# Designing an antibody Fv against an Arm DNA-binding domain

The target is an Arm DNA-binding domain-containing protein from Bacteroidota: MKTKTSLLFYLKKPKNYQKGPVPIYLRITVESKRAEFITGRECEPGRWNAVAGRVTGAKEAVKSVNVYLGNLEQQLLDNGRDNQKQVSERRS

The starting Fv, numbered sequentially along each chain: VH: EVQLLESGGGLVQPGGSLRLSCAASGFFFIPYVMSWVRQAPGKGLEWVSAILHDSDKTYYADSVKGRFTISRDNSKNTLYLQMNSLRAEDTAVYYCVKDPTGPIDELEEDGYSWGRGTTVTVSS VL: QSVLTQPPSVSEAPGQRVTIACSGSSSNIGDKYVSWYQQLPGKAPTLLIYYDDKRPSGVSDRFSGSKSGTSASLAISGLQSEDEADYYCAASDERNVYQVFGGGTKVTVL

A model of the two together, with the target as the first chain:
């Protein structure tokens, strides 16, 4: 069975959340094991596209967050790809 | 298993500079918060600096702001600390630390999250 | 000058139980996770407890952590000469970015 790695950006509401921006977290799953990480970014829940794992909108601040999330994702995929080289040759 | 190997320590005069390195292996380096923690001779642990995934999110203890710069090279799994304008009170063992406070981490079962340290001596 | 307060030393006879208190505030211990580190003489610190009360693989169940309000505690049961070390509590800062440390507690086995 080939090693599977997946990435998910999501909002993690603090306990007793009332309103305001919510931190964006990254979940990395390898096989069935998870690790969760802060991204140092945040988003109002109404602006979050959970399917895309991105902030919605055309303002420069939104684009800056989405560029950061995309760069982080790409760096992880590039390193994960290197670490899984021999495994991925068996179709992932 | 997680390994953190510090280097670059040594003897330096006040006002001098040193660059510390920490070679990381055995884990996905990129998403982790990385830190430097120091311990002066006979003293406790003091947090010095932290860096998130990219170099735009850096944090410093007040005692080192403006003099120390933390950085990382994610392509080499390496953490750095550039130390300028060194003072006698910067004399310490400097430890590279993988952030042990991640909210959930089922991937890393290693009980070690600290390097062995590298010694910096600022002689006055 | 540490944000978290620990007694500077504790001592007990072999086989006994010792506890180490770590006092903080609502913005660190009260709201964030606590870790405990053991530092044997001349060695780097090693993790004993994380997420308030969890032990990493390989750490003896003689070590236990607990938290109530703005205070945390490390207990060492069945005290052995090998447990002589400095012990540090740590908690996240209010931004969840880095840890703040207690001043350390030296444990002496009588």
């Amino acid at each position: 069975m080939k090693t599977k790695t997946s990435l998910l950006f999501y909002l993690k509401k603090p306990k007793n959340y009332q309103k305001g921006p919510v931190p964006i977290y990254l979940r990395i799953t390898v096989e069935s094991k998870r690790a969760e990480f802060i991204t140092g970014r945040e988003c109002e829940p109404g602006r979050w596209n959970a399917v895309a794992g991105r902030v919605t909108g055309a303002k420069e601040a939104v684009k800056s967050v989405n560029v950061y999330l995309g760069n982080l994702e790409q760096q992880l995929l590039d390193n994960g790809r290197d670490n899984q080289k021999q495994v991925s040759e068996r179709r992932s | 298993e997680v390994q953190l190997l510090e280097s670059g320590g040594g003897l330096v005069q006040p006002g001098g500079s040193l660059r510390l390195s920490c070679a990381a292996s055995g884990f996905f380096f990129i998403p982790y918060v990385m830190s430097w923690v120091r311990q002066a001779p006979g003293k406790g642990l003091e947090w010095v600096s932290a860096i998130l995934h990219d170099s735009d999110k850096t944090y410093y203890a007040d005692s080192v702001k403006g003099r120390f710069t933390i950085s990382r090279d994610n392509s080499k799994n390496t953490l750095y600390l550039q130390m300028n304008s060194l003072r006698a009170e910067d004399t310490a063992v400097y430890y590279c630390v993988k952030d042990p406070t991640g909210p959930i981490d089922e991937l890393e079962e290693d009980g070690y999250s600290w390097g062995r340290g590298t010694t910096v001596t600022v002689s006055s | 000058q540490s944000v978290l307060t620990q007694p500077p030393s504790v001592s007990e006879a072999p086989g006994q139980r010792v506890t180490i208190a770590c006092s903080g505030s609502s913005s660190n211990i009260g709201d964030k996770y606590v870790s405990w580190y053991q530092q044997l003489p001349g060695k780097a610190p090693t993790l004993l407890i994380y997420y308030d009360d969890k032990r990493p693989s390989g750490v003896s169940d003689r070590f236990s952590g607990s938290k109530s309000g703005t205070s945390a505690s490390l207990a060492i049961s069945g005290l052995q000469s090998e447990d002589e070390a400095d012990y540090y509590c740590a908690a996240s800062d209010e931004r969840n970015v880095y840890q703040v440390f207690g001043g350390g507690t030296k444990v002496t086995v009588l």

All structures and outcomes here are computed predictions, not assay measurements.

## Round 1

VH Y32K replaces a ring resting against target Phe37, while VL V97R replaces a valine grazing target Ile38. Predicted affinity stands far below that of the incumbent, the best design so far. The variant cannot be placed reliably, but both changes put charge beside hydrophobic side chains, a plausible cost.

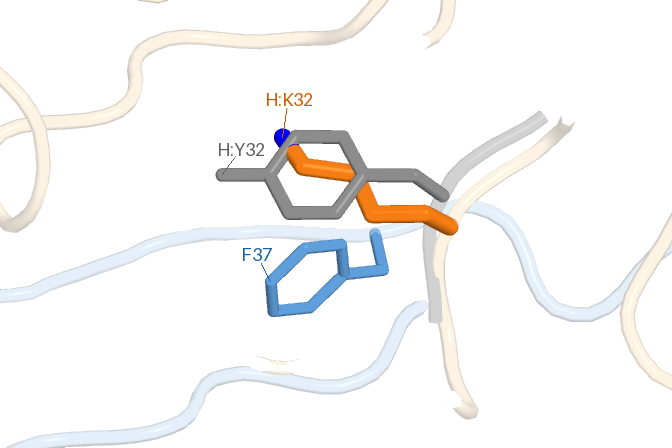
VH Y32K near target Phe37, with the old side chain gray, the new one orange and target residues blue. Here and below, any dashes link polar atoms that lie close in one sampled model; the text follows the consensus of the predictions, so the two can differ.

## Round 2

VH L107R changes a CDR-H3 leucine nestled among target Ile28, Val30, Lys33 and Ala35. The variant is modelled as a severely compromised binder. No dependable pose emerges; arginine's charge probably suits neither this largely nonpolar patch nor the nearby lysine.

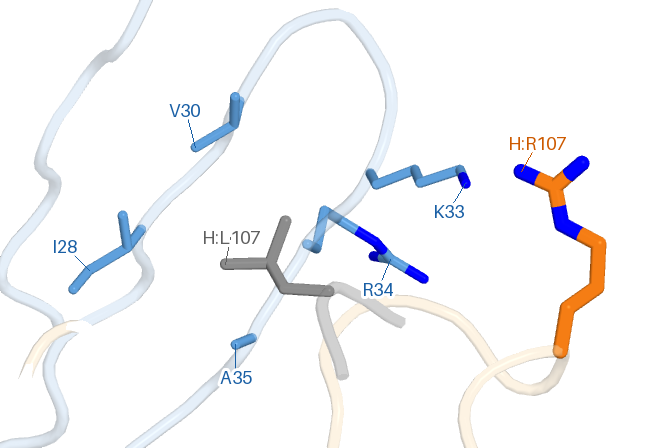
VH L107R, overlaid on the earlier pose, with target Ile28, Val30, Lys33 and Ala35.

## Round 3

VH D54E lengthens an aspartate that brushes target Tyr68, and VH D105P replaces one lying against target Ala35. The predicted effect is a large impairment. The binding geometry is uncertain, though proline might distort a loop whose neighboring residues pair with the target's backbone.

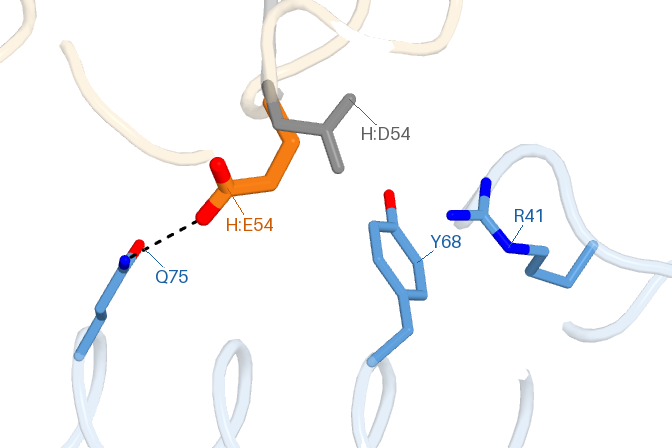
VH D54E with target Arg41, Tyr68 and Gln75.

## Round 4

VH F28Y adds a hydroxyl to the ring over target Gly80, and VH I30S shrinks a side chain touching target Gln75, Leu76 and Asn79. Relative to the incumbent, the pair makes the predicted interaction much weaker. Without a trustworthy pose, lost nonpolar contact with the target helix is only one possible cause.

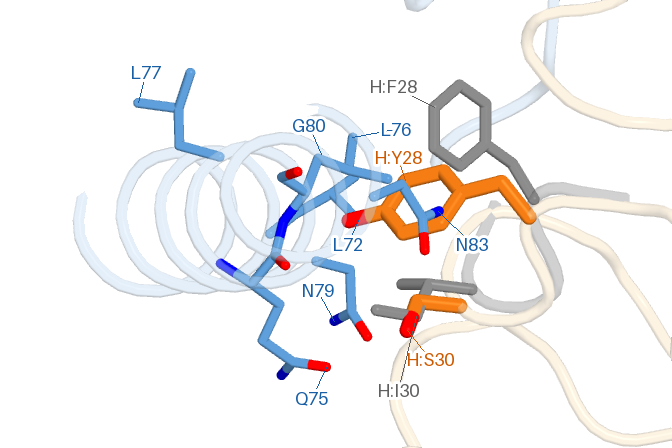
VH F28Y and I30S, overlaid on the earlier pose, with target Gln75, Leu76, Asn79 and Gly80.

## Round 5

VH I30Y enlarges that same helix contact, while VH I104T changes a residue that touches target Glu36 and shares a backbone hydrogen bond with it. The computed result is a heavy loss in binding. No credible placement is found. Tyrosine may fit the helix poorly, as serine may have, but neither is tested alone.

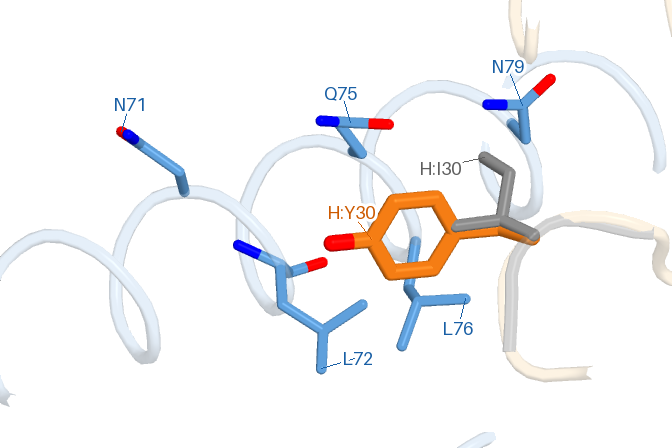
VH I30Y, overlaid on the earlier pose, with target Gln75, Leu76 and Asn79.

## Round 6

VH P103L replaces a proline skimming target Lys12, Tyr25 and Glu36, and VH I104G removes the side chain against Glu36. Expected affinity falls below the incumbent's. The pose is unresolved; losing proline and gaining glycine could both loosen CDR-H3.

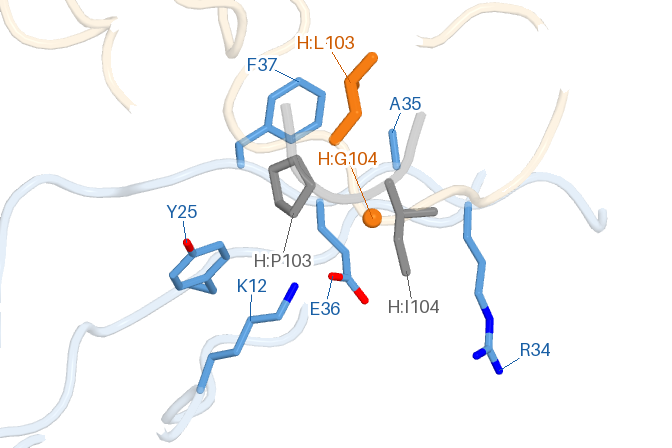
VH P103L and I104G with target Lys12, Tyr25 and Glu36.

## Round 7

VH H53E replaces a ring touching target Tyr68 and Leu72, and VH I104Y puts a ring at the Glu36 contact. The prediction is a badly compromised binder. Its orientation is uncertain, but a carboxylate seems a poor partner for the hydrophobic surface that VH His53 covers.

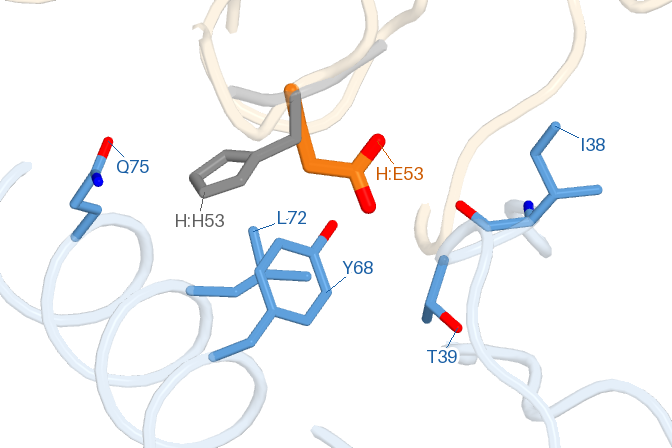
VH H53E, overlaid on the earlier pose, with target Tyr68 and Leu72.

## Round 8

VH Y32F removes the hydroxyl from the ring against target Phe37, and VH D54R reverses a charge at the edge of target Tyr68. A major impairment is predicted. No reliable complex explains it, although the new arginine could be repelled by target Arg41.

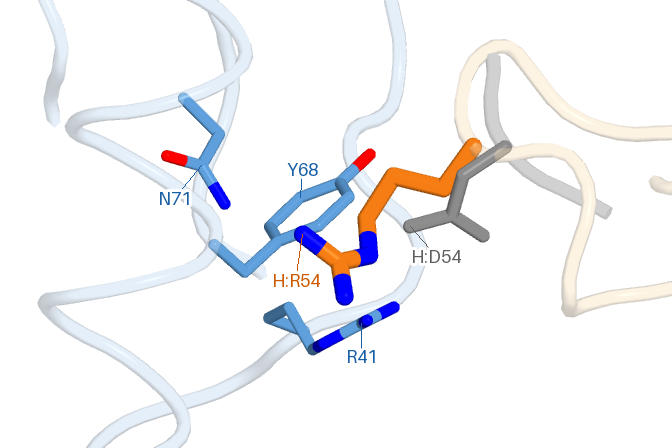
VH D54R, overlaid on the earlier pose, with target Arg41 and Tyr68.

## Round 9

VH P31Y replaces a proline tucked among target Ile28, Phe37 and Leu76, while VH D54I makes the light Tyr68 contact nonpolar. The modelled interaction becomes weaker than the incumbent's. The pose is again doubtful; tyrosine may be too bulky for the proline's niche.

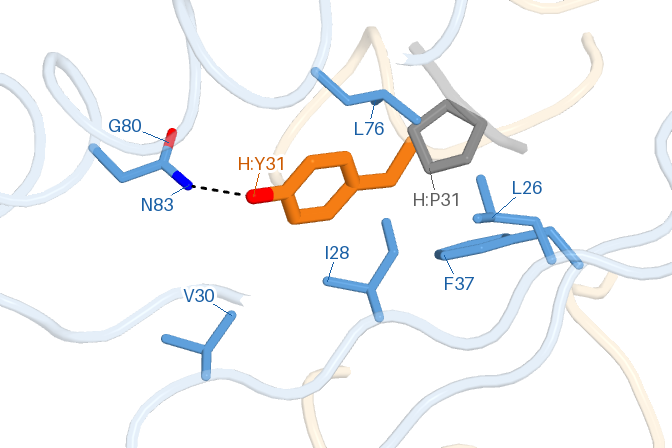
VH P31Y with target Ile28, Phe37 and Leu76.

## Round 10

VH L107W enlarges the leucine among target Ile28, Val30, Lys33 and Ala35. The result is a predicted gain in binding, and the variant becomes the incumbent.

Tryptophan keeps those contacts, reaches target Phe37 and Val87, and hydrogen-bonds to the Lys33 backbone. The pose shifts, bringing VH Phe28 against target Asn83 and VH Thr101 against Phe37. The broad, uncharged indole probably fills this patch better than leucine, without the charge that arginine brings.

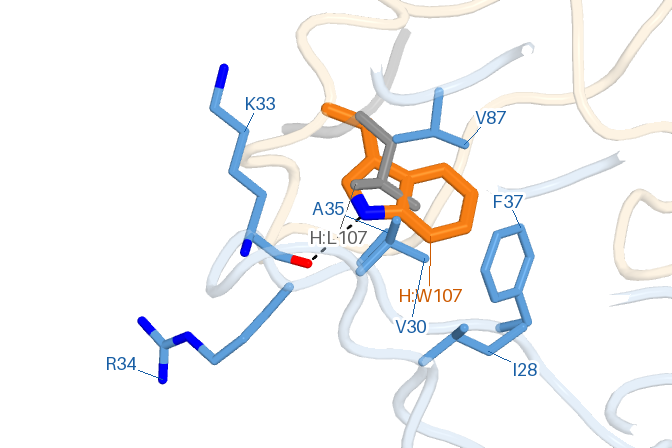
VH L107W with target Ile28, Val30, Lys33, Ala35, Phe37 and Val87.

## Round 11

VH I104K replaces an isoleucine that now touches target Arg34 as well as Glu36, and VH D105S replaces an aspartate just reaching Arg34. Predicted affinity rises above the incumbent's, and both changes carry forward.

VH Lys104 retains only the backbone bond to Glu36, while VH Ser105 settles against target Ala35. VH His53 trades its hydrogen bond from target Tyr68 to Gln75, VH Phe28 gains target Asn79, and VH Glu106 loses its salt bridge to Arg34. These mixed shifts do not clearly explain the gain, and neither change can be credited alone.

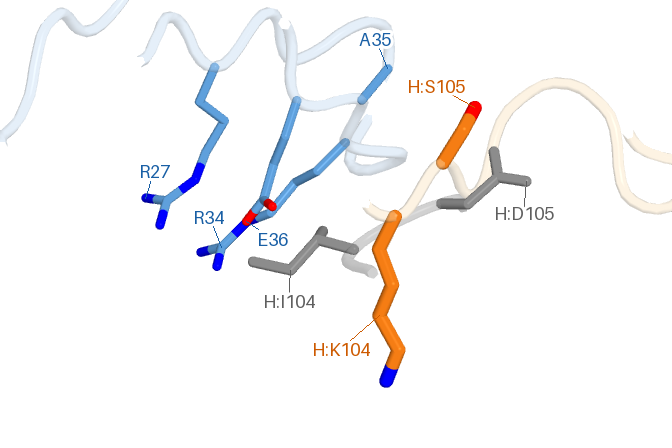
VH I104K and D105S with target Arg34, Ala35 and Glu36.

## Round 12

VH K104Q and S105Q put glutamine at the positions bonded to target Glu36 and touching target Ala35, respectively. The variant is expected to be a poorer binder.

VH Gln105 keeps Ala35, but VH Gln104 loses the backbone bond and only grazes target Arg34 and Glu36. The pose moves, separating VH Pro103 and VL Asn96 from target Tyr25. Disturbed pairing along the target strand is a likely cause.

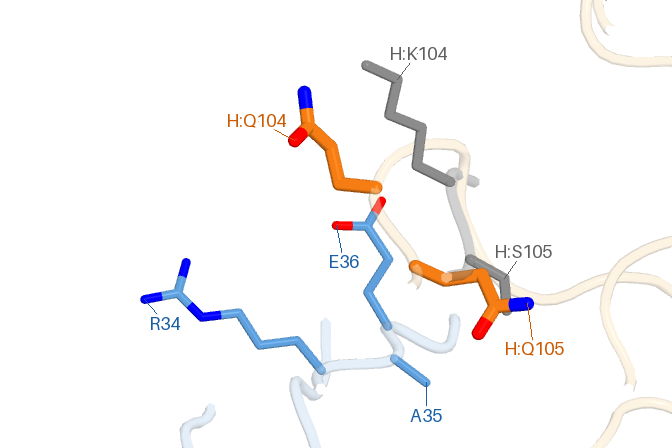
VH K104Q and S105Q with target Arg34, Ala35 and Glu36.

## Round 13

VH W107L removes the indole touching target Ile28, Lys33, Ala35 and Phe37, and VL N96W replaces a hydrogen-bond partner of target Tyr25. The computed effect is a severe impairment.

VH Leu107 contacts only Ala35, while VL Trp96 gives up Tyr25 for target Ile38. Losing the indole probably matters, given round 10, but the VL change may contribute too.

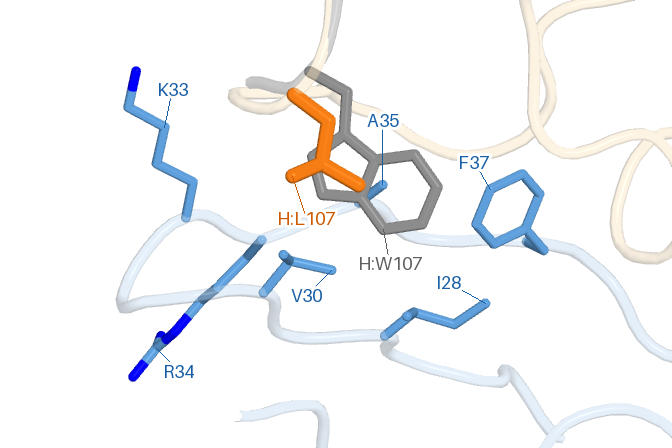
VH W107L with target Ile28, Lys33, Ala35 and Phe37.

## Round 14

VH W107Y alone tests a smaller ring at the site that touches target Ile28 and Phe37 and bonds to the Lys33 backbone. It makes the predicted interaction weaker.

Tyrosine hydrogen-bonds to the backbones of target Val30 and Lys33 and touches Arg34 and Ala35, but misses Ile28 and Phe37. Hydrophobic reach appears to matter more here than an extra hydrogen bond.

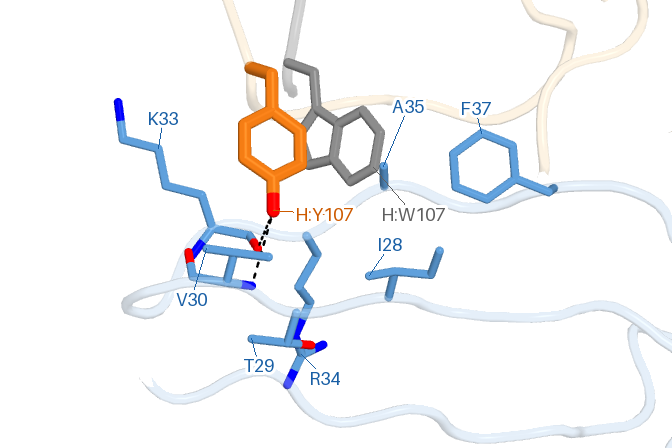
VH W107Y with target Ile28, Val30, Lys33 and Phe37.

## Round 15

VH L52I moves the branch point of a side chain lying on target Ile38 and Thr39. Modelled binding is roughly at parity with the incumbent, so leucine stays.

Isoleucine keeps both contacts, suggesting that either aliphatic shape serves. Small rearrangements, including VH His53 switching its hydrogen bond from target Gln75 back to Tyr68, apparently balance out.

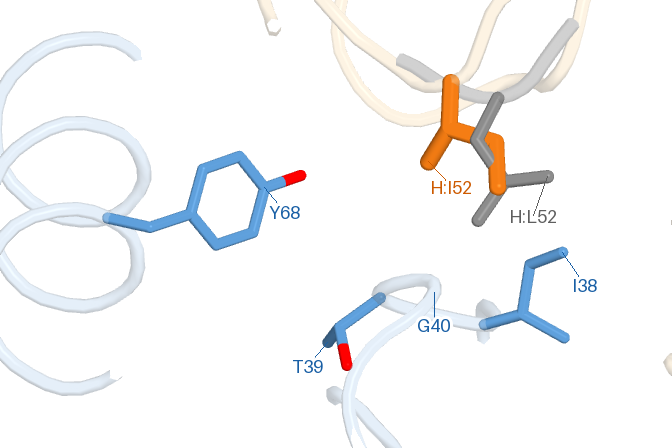
VH L52I with target Ile38 and Thr39.

## Round 16

VH H53F replaces a histidine that touches target Leu72 and bonds to Gln75, while VH K57N replaces a lysine pressed close to target Arg41. Predicted affinity stands above the incumbent's, and both changes are kept.

VH Phe53 covers target Tyr68 and Leu72, and VH Asn57 hydrogen-bonds to Arg41 and Tyr68. Elsewhere, VH Thr101 gains target Ala35 and VH Pro103 loses target Tyr25. Better nonpolar contact and relief of charge repulsion are both plausible reasons, but their shares cannot be separated.

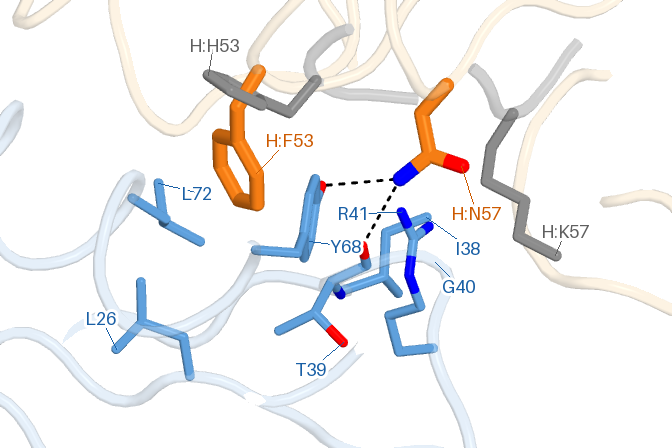
VH H53F and K57N with target Arg41, Tyr68 and Leu72.

## What the predictions favor

The best design carries VH H53F, K57N, I104K, D105S and L107W. It is predicted to bind far better than the start, with moderate confidence in the modelled interface.

Its sequence is: VH: EVQLLESGGGLVQPGGSLRLSCAASGFFFIPYVMSWVRQAPGKGLEWVSAILFDSDNTYYADSVKGRFTISRDNSKNTLYLQMNSLRAEDTAVYYCVKDPTGPKSEWEEDGYSWGRGTTVTVSS VL: QSVLTQPPSVSEAPGQRVTIACSGSSSNIGDKYVSWYQQLPGKAPTLLIYYDDKRPSGVSDRFSGSKSGTSASLAISGLQSEDEADYYCAASDERNVYQVFGGGTKVTVL

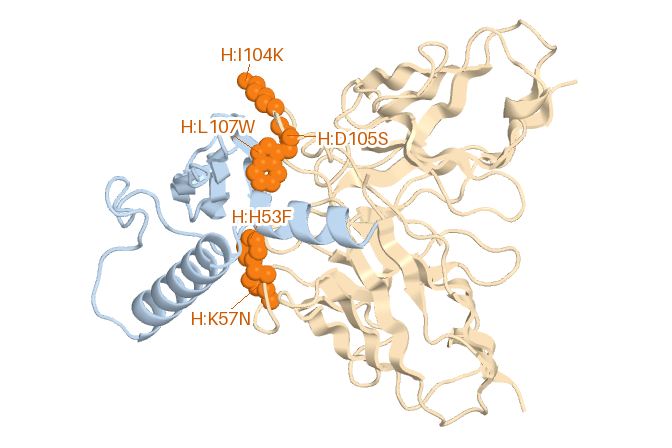
The final complex, with the target pale blue, the binder pale orange and changed side chains as orange spheres.

The clearest preference is for tryptophan at VH 107, spanning target Ile28, Ala35 and Phe37 while bonding to the Lys33 backbone. Leucine, tyrosine and arginine each fare worse than the residue in the final design.

CDR-H3 also pairs with the target strand, finally through the backbones of VH Gly102 and Glu106 at target Glu36 and Arg34, while VH Glu109 forms a salt bridge with target Arg81. Lysine and serine are favored together at VH 104 and 105.

In CDR-H2, the predictions favor an aliphatic residue at VH 52 over target Ile38, and the combination of phenylalanine at VH 53, against target Tyr68 and Leu72, with neutral, polar asparagine at VH 57, beside target Arg41. In CDR-H1, they favor retaining VH Phe28, Ile30, Pro31 and Tyr32 against the target helix and Phe37, although these are only ever changed in pairs with another substitution.

The likely things to avoid are charge on the hydrophobic patches, positive residues near target Arg41, and changes that disturb CDR-H3's backbone pairing.